Engineer: The target is a helix-turn-helix domain-containing protein from Bacillus: MSKRDEASLLQWISTIKRDHTIFIPTIHEECGLQTIGTPLDLYEYTKVDGFKPDYIHLYMVISKMYNEKYGCSVGKLDEIADKSGKSLRSIQRDIIVLEKVGLIHYTKSVDNKNYYICITPKSADQVRTMKDILI

The starting nanobody, numbered sequentially rather than by an antibody scheme, is: DVQLVESGGGLVQPGGSLRLSCAASGDGLEYYILGWYRQAPGKQRELVATITFAGTTNYADSVKGRFTISRDNAKNTVYLQMNSLRPEDTAVYYCNAGPLSTSDDDPEYWGQGTLVTVSS

In silico complex, binder last:
Amino acid sequence: MSKRDEASLLQWISTIKRDHTIFIPTIHEECGLQTIGTPLDLYEYTKVDGFKPDYIHLYMVISKMYNEKYGCSVGKLDEIADKSGKSLRSIQRDIIVLEKVGLIHYTKSVDNKNYYICITPKSADQVRTMKDILI
Amino acid sequence: DVQLVESGGGLVQPGGSLRLSCAASGDGLEYYILGWYRQAPGKQRELVATITFAGTTNYADSVKGRFTISRDNAKNTVYLQMNSLRPEDTAVYYCNAGPLSTSDDDPEYWGQGTLVTVSS
Repeated sequence: MSKRDEASLLQWISTIKRDHTIFIPTIHEECGLQTIGTPLDLYEYTKVDGFKPDYIHLYMVISKMYNEKYGCSVGKLDEIADKSGKSLRSIQRDIIVLEKVGLIHYTKSVDNKNYYICITPKSADQVRTMKDILI
Repeated sequence: DVQLVESGGGLVQPGGSLRLSCAASGDGLEYYILGWYRQAPGKQRELVATITFAGTTNYADSVKGRFTISRDNAKNTVYLQMNSLRPEDTAVYYCNAGPLSTSDDDPEYWGQGTLVTVSS
């Protein structure tokens, strides 16, 4: 990664974190079982016309890719597709939907890696104001 | 392949305004983040602003509040409205299409550049 590309990426991360509350999942382990909590308000997004339950899974897949070095989720799109059980093209379309409803932000690929920031879900009342945002 | 053609550059006085346009053509433009970069003489090319297909914008701190990026997806055109121009905004401005992709086969595309000169 060039110094210019790194500076641009850090600036993007800083801007998003200033303007939004980000979601960073916590992995819990007890008796050899690992669990991860899903924000409950995320399920209210199924009330947005055109929002599919698959998008909740994708949001959680992306959130688990959080990289402490970068301060954001980092990975290749094919890795996300594999973990989601969907095709590459489907994931590309689903990422656009997640951005439209404000659940993620993303920037351009750098060195064949993609960068995402998961945003804390809006309240149920706020989600209801977005009923038609996807149509 | 994506092609990018910039226009709208020119000479303007400090405090003035200028609007740049970039006509994009090619397949799959919805999967590209469009944006503007600039390069002043003797300096490295730097980010000015980006916009996603959904309309989410990002700005360099040096232009925030003065420049506005917008995107017309029906015309595949991205615009940069530059207000309150300063001499330090003098640069060649490049349109950019950066992929949201996973492979070396998804290249980044650049326009030819358009010169903006801010001078008394």

Analyst: All structures and binding effects here are computed predictions, not measurements.

Engineer: The first round is A54G, in the binder's CDR2. The alanine rests against target E99 and K100. What happens?

Analyst: The calculation disfavors it. Glycine hardly reaches either residue, and binder T52 stops packing against E99, although CDR3 gains contacts with target S109 and N114. The alanine's methyl probably helps seat CDR2 on this helix.

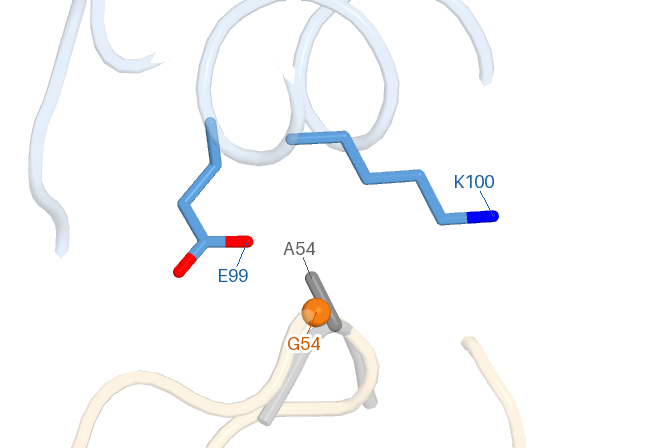
A54G beside target E99 and K100, with the old side chain gray, the new one orange and target residues blue. Dashes in these pictures mark polar contacts in a single prediction; a bond that most other predictions lack is treated as absent in the text.

Engineer: What about E108D in CDR3, where the glutamate forms a salt bridge with target K108?

Analyst: It is disfavored, so the starting design remains the current lead. Aspartate only grazes K108, and the pose shifts. Binder E46 gains a salt bridge with target R4, but the hydrogen bonds from binder Y37 to K108 and binder P99 to target S109 disappear. The shorter side chain seems unable to span the original gap.

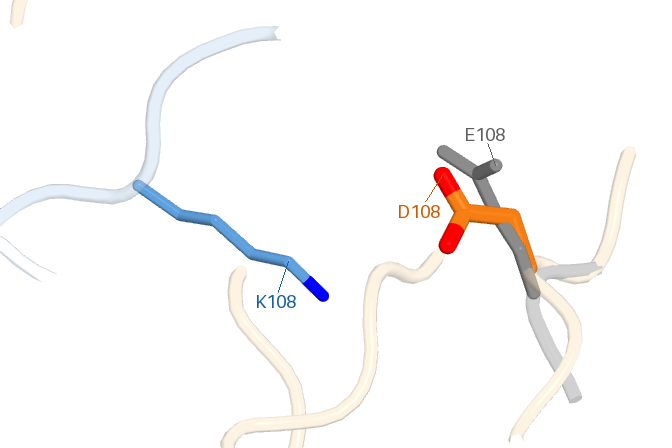
E108D near target K108, with the old binder laid onto the new pose.

Engineer: Binder S103, also in CDR3, only brushes target N112. How does S103G fare?

Analyst: This change is favored and becomes the current lead. Glycine itself makes just faint contact with target K76, D78 and N112. However, binder L100 now packs against target L77, binder S101 pairs its backbone with that of L77, and binder N96 hydrogen-bonds to target K108. Glycine's flexibility may let the loop settle closer.

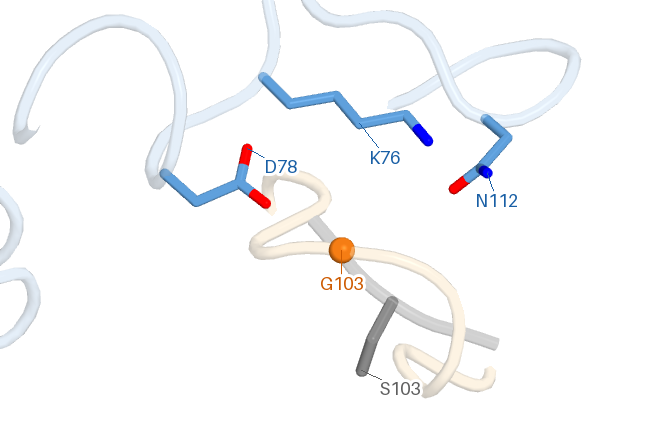
S103G with target K76, D78 and N112.

Engineer: On that background comes L100S. This CDR3 leucine sits against target L77, Y106 and N114.

Analyst: The calculation strongly disfavors it, and no reliable binding pose emerges, so there are no new contacts to describe. A small polar serine probably cannot fill the largely hydrophobic patch that leucine covers.

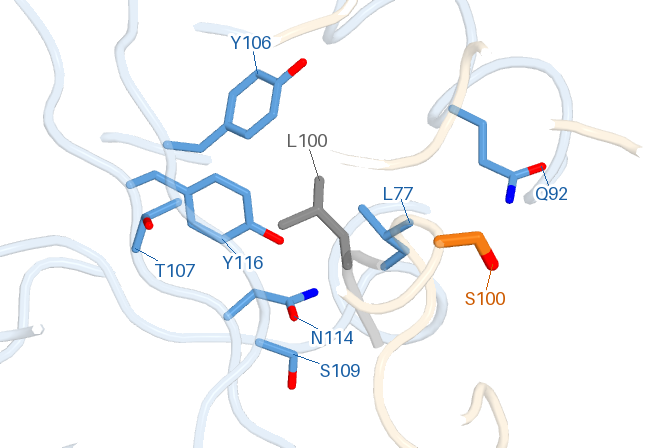
L100S laid onto the earlier design's pose, with target residues including L77, Y106 and N114.

Engineer: And T102H? In CDR3, the threonine touches target L88 and shares a backbone-to-backbone hydrogen bond with target D78.

Analyst: Histidine is disfavored. It only skims target L77 and L88, the bond to D78 is gone, and binder S101 loses its hold on target N112. The ring may fit poorly where the backbones approach each other.

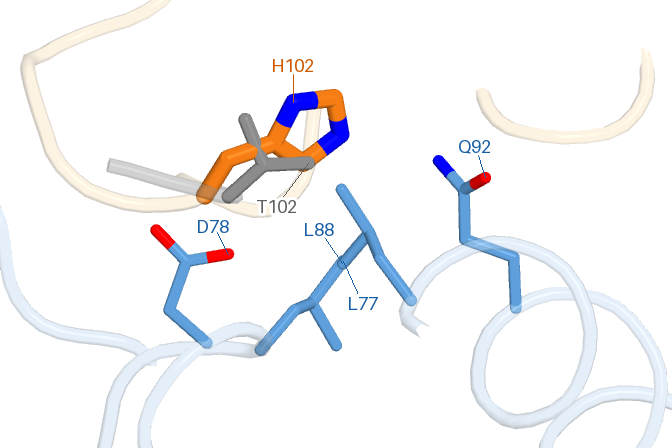
T102H with target L77, D78, L88 and Q92.

Engineer: Next door is S101Q. The serine pairs with the backbone of target L77, hydrogen-bonds to target S109 and N112, and bonds through its own backbone to target N114.

Analyst: That comes out disfavored. Glutamine lies against L77 but keeps none of those hydrogen bonds, and binder L100 loses its packing on L77. The longer side chain likely pushes the loop out of a snug polar site.

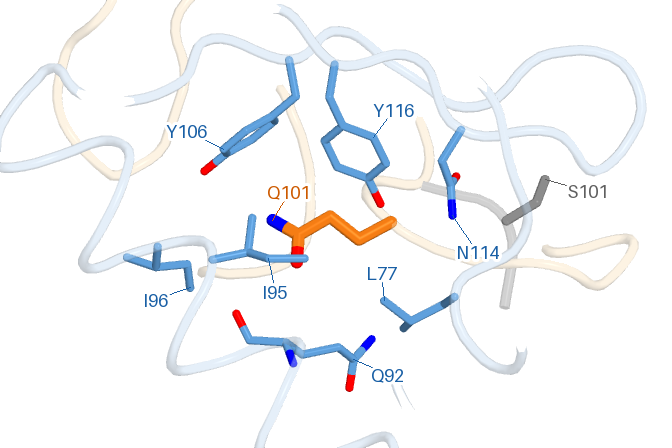
S101Q near target L77, Y106 and N114, with the old binder laid onto the new pose.

Engineer: What does T102N do, given the threonine's contacts with target D78 and L88?

Analyst: The calculation favors the current lead over it. Asparagine still meets L88, but the backbone bond to D78 is lost, as is the bond from binder S101 to target S109. Threonine's branched shape may matter for positioning the backbone, beyond simply touching L88.

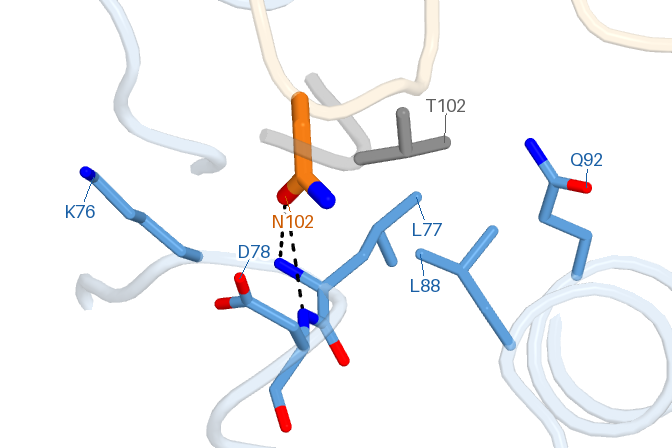
T102N with target K76, L77, D78, L88 and Q92.

Engineer: Earlier in CDR3, G98 has only glancing contact with target K108. How about G98D?

Analyst: It is favored, making the current lead G98D/S103G. Aspartate forms salt bridges with target K3, R4 and K108. Binder Y37 switches its hydrogen bond from K108 to R4, and binder F53 comes to rest on target K100, while binder I33 and N96 give up contacts with K108. A negative charge amid these basic side chains plausibly outweighs those losses.

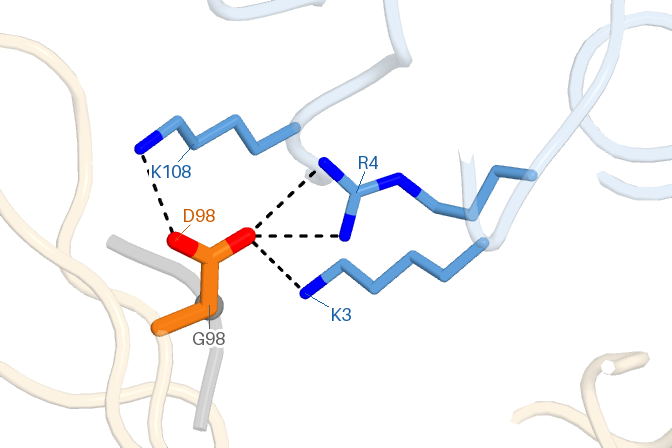
G98D with target K3, R4 and K108.

Engineer: Now S101V. In the current lead, the serine touches target K76 and makes hydrogen bonds with target L77, N112 and N114.

Analyst: Valine is heavily disfavored, and the binder can no longer be placed with confidence. It lacks the hydroxyl and adds bulk beside the backbone. Together with glutamine, it suggests that this position needs a side chain both small and polar.

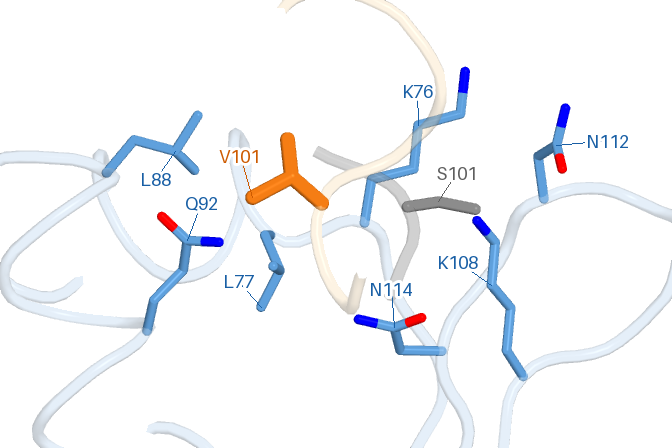
S101V with target residues including K76, L77, N112 and N114.

Engineer: In CDR2, F53 leans on target K100. What comes of F53Q?

Analyst: The calculation disfavors the change. Glutamine contacts target I96 instead, binder E30 loses I96, and binder Y37 parts from target R4, although binder D61 gains a bond to target Q11. The aromatic ring may be a better surface for the lysine's long hydrocarbon stem.

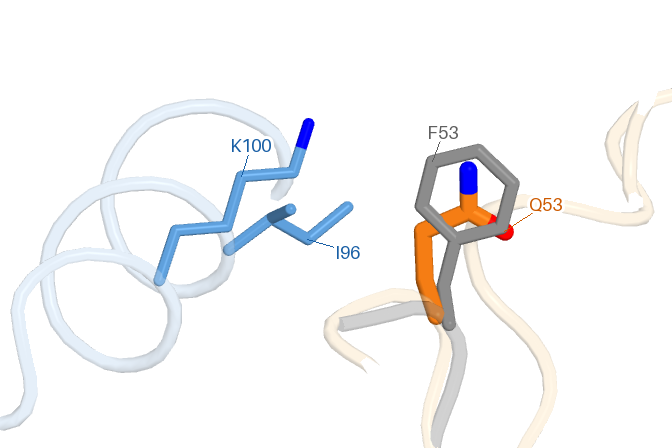
F53Q with target I96 and K100.

Engineer: What about E108Q? In the current lead, that glutamate lies against target K3.

Analyst: It is essentially neutral and is not carried forward. Glutamine has no stable target contact. Binder Y37 and D98 lose target R4, while binder T56 and D61 gain hydrogen bonds to target H105 and Q11, respectively. Unlike in the E108D round, binder D98 now supplies the salt bridge to target K108, which may make the glutamate dispensable.

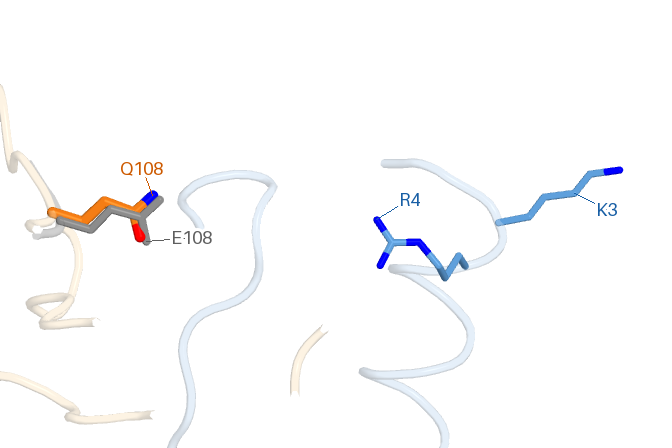
E108Q with target K3 and R4.

Engineer: Then D98W, replacing the aspartate that pairs with target K3, R4 and K108?

Analyst: Tryptophan is disfavored. It lies along target K108 and S109, but the salt bridges vanish and binder Y37 loses R4. Added bulk apparently cannot replace charge complementarity here.

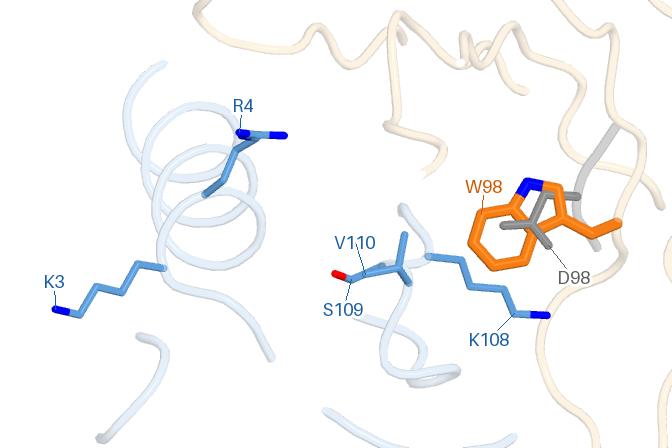
D98W with target K3, R4, K108, S109 and V110.

Engineer: How does F53L turn out, swapping the ring on target K100 for a leucine?

Analyst: It is disfavored by a wide margin. Like glutamine, leucine moves to target I96, and binder Y37 stops packing against target R4. Hydrophobicity alone therefore seems insufficient, though the contacts do not explain why leucine costs so much more than glutamine.

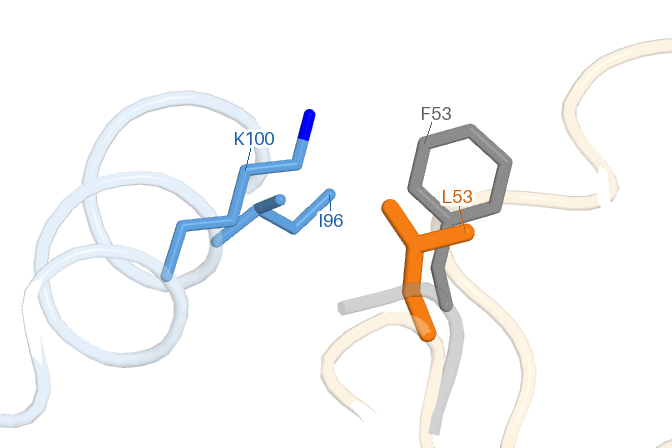
F53L with target I96 and K100.

Engineer: Binder N58, in CDR2, rests on target W12. What does N58R bring?

Analyst: The calculation favors it, and it joins the current lead. Arginine keeps W12 and also lies against target L9 and T107. It hydrogen-bonds to target S8 and T107 and to the backbone of target D5 and K108. Binder T56 gains contacts with W12 and target H105, and binder E46 takes over target R4 from Y37 and D98. Arginine's reach and its hydrogen-bond donors probably let it bridge the target's first helix and the neighboring strand.

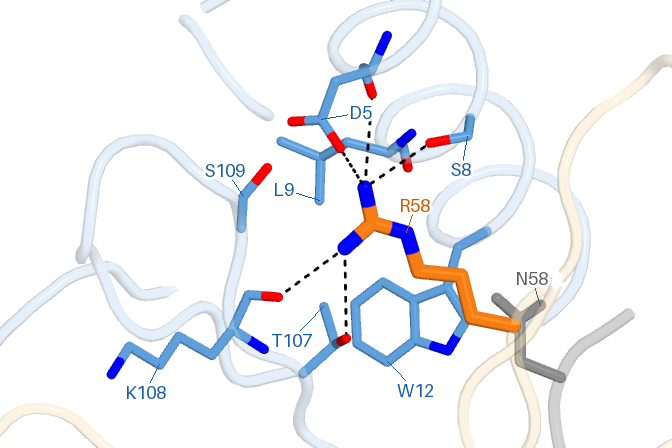
N58R with target D5, S8, L9, W12, T107, K108 and S109.

Engineer: And T102D? The threonine still touches target L88 and pairs with the backbone of target D78.

Analyst: This is disfavored and dropped. Aspartate contacts target K76 and L77 and bonds to the backbone of L77 and D78, but it leaves L88 and puts a negative charge near D78. Binder S101 also loses its backbone pairing with L77. Repulsion may contribute, but as with histidine and asparagine, the likely common problem is a disturbed backbone alignment.

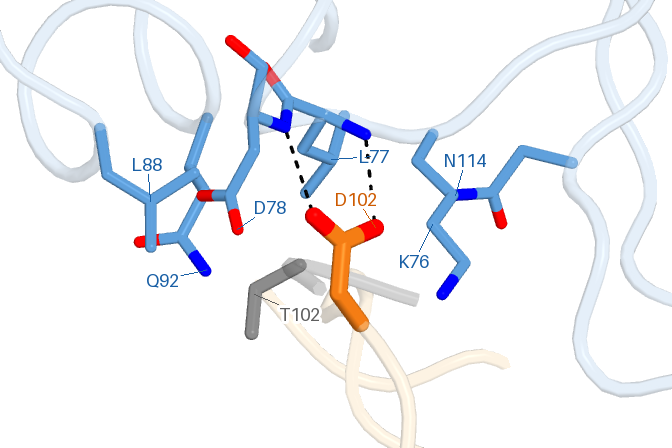
T102D with target residues including K76, L77, D78 and L88.

Engineer: Which design comes out best overall?

Analyst: N58R/G98D/S103G, which the calculation strongly favors over the start, with a confidently predicted interface: DVQLVESGGGLVQPGGSLRLSCAASGDGLEYYILGWYRQAPGKQRELVATITFAGTTRYADSVKGRFTISRDNAKNTVYLQMNSLRPEDTAVYYCNADPLSTGDDDPEYWGQGTLVTVSS

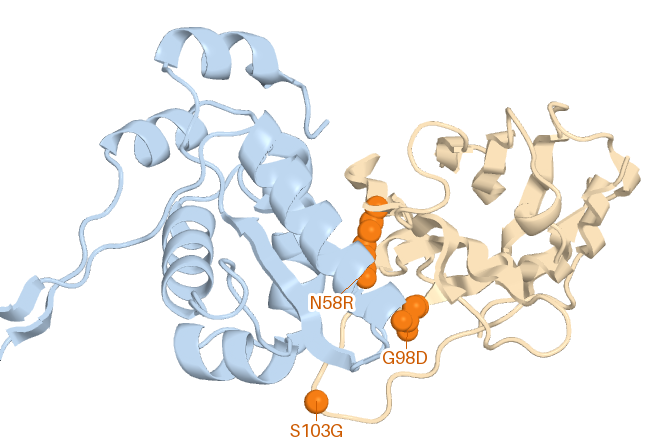
The whole final complex, with the target pale blue, the binder pale orange and the side chains that differ from the start as orange spheres.

Engineer: So what does this target want from a binder?

Analyst: The predictions favor a CDR3 that lies backbone to backbone with target L77 and D78. On the binder, that means hydrophobic leucine at 100, small polar serine at 101, threonine at 102 and flexible glycine at 103, with an acidic residue at 98 facing target K108. In CDR2, they favor phenylalanine at 53 against target K100, alanine at 54 beside target E99, and arginine at 58 reaching between the target's helix and strand.

They argue against shrinking binder L100 to serine, enlarging S101, or putting histidine, asparagine or aspartate at 102. They also disfavor removing the ring at 53, the methyl at 54 or the charge at 98. Binder E108 appears to need its full reach while it is the salt-bridge partner of target K108, and tolerates glutamine once D98 fills that role.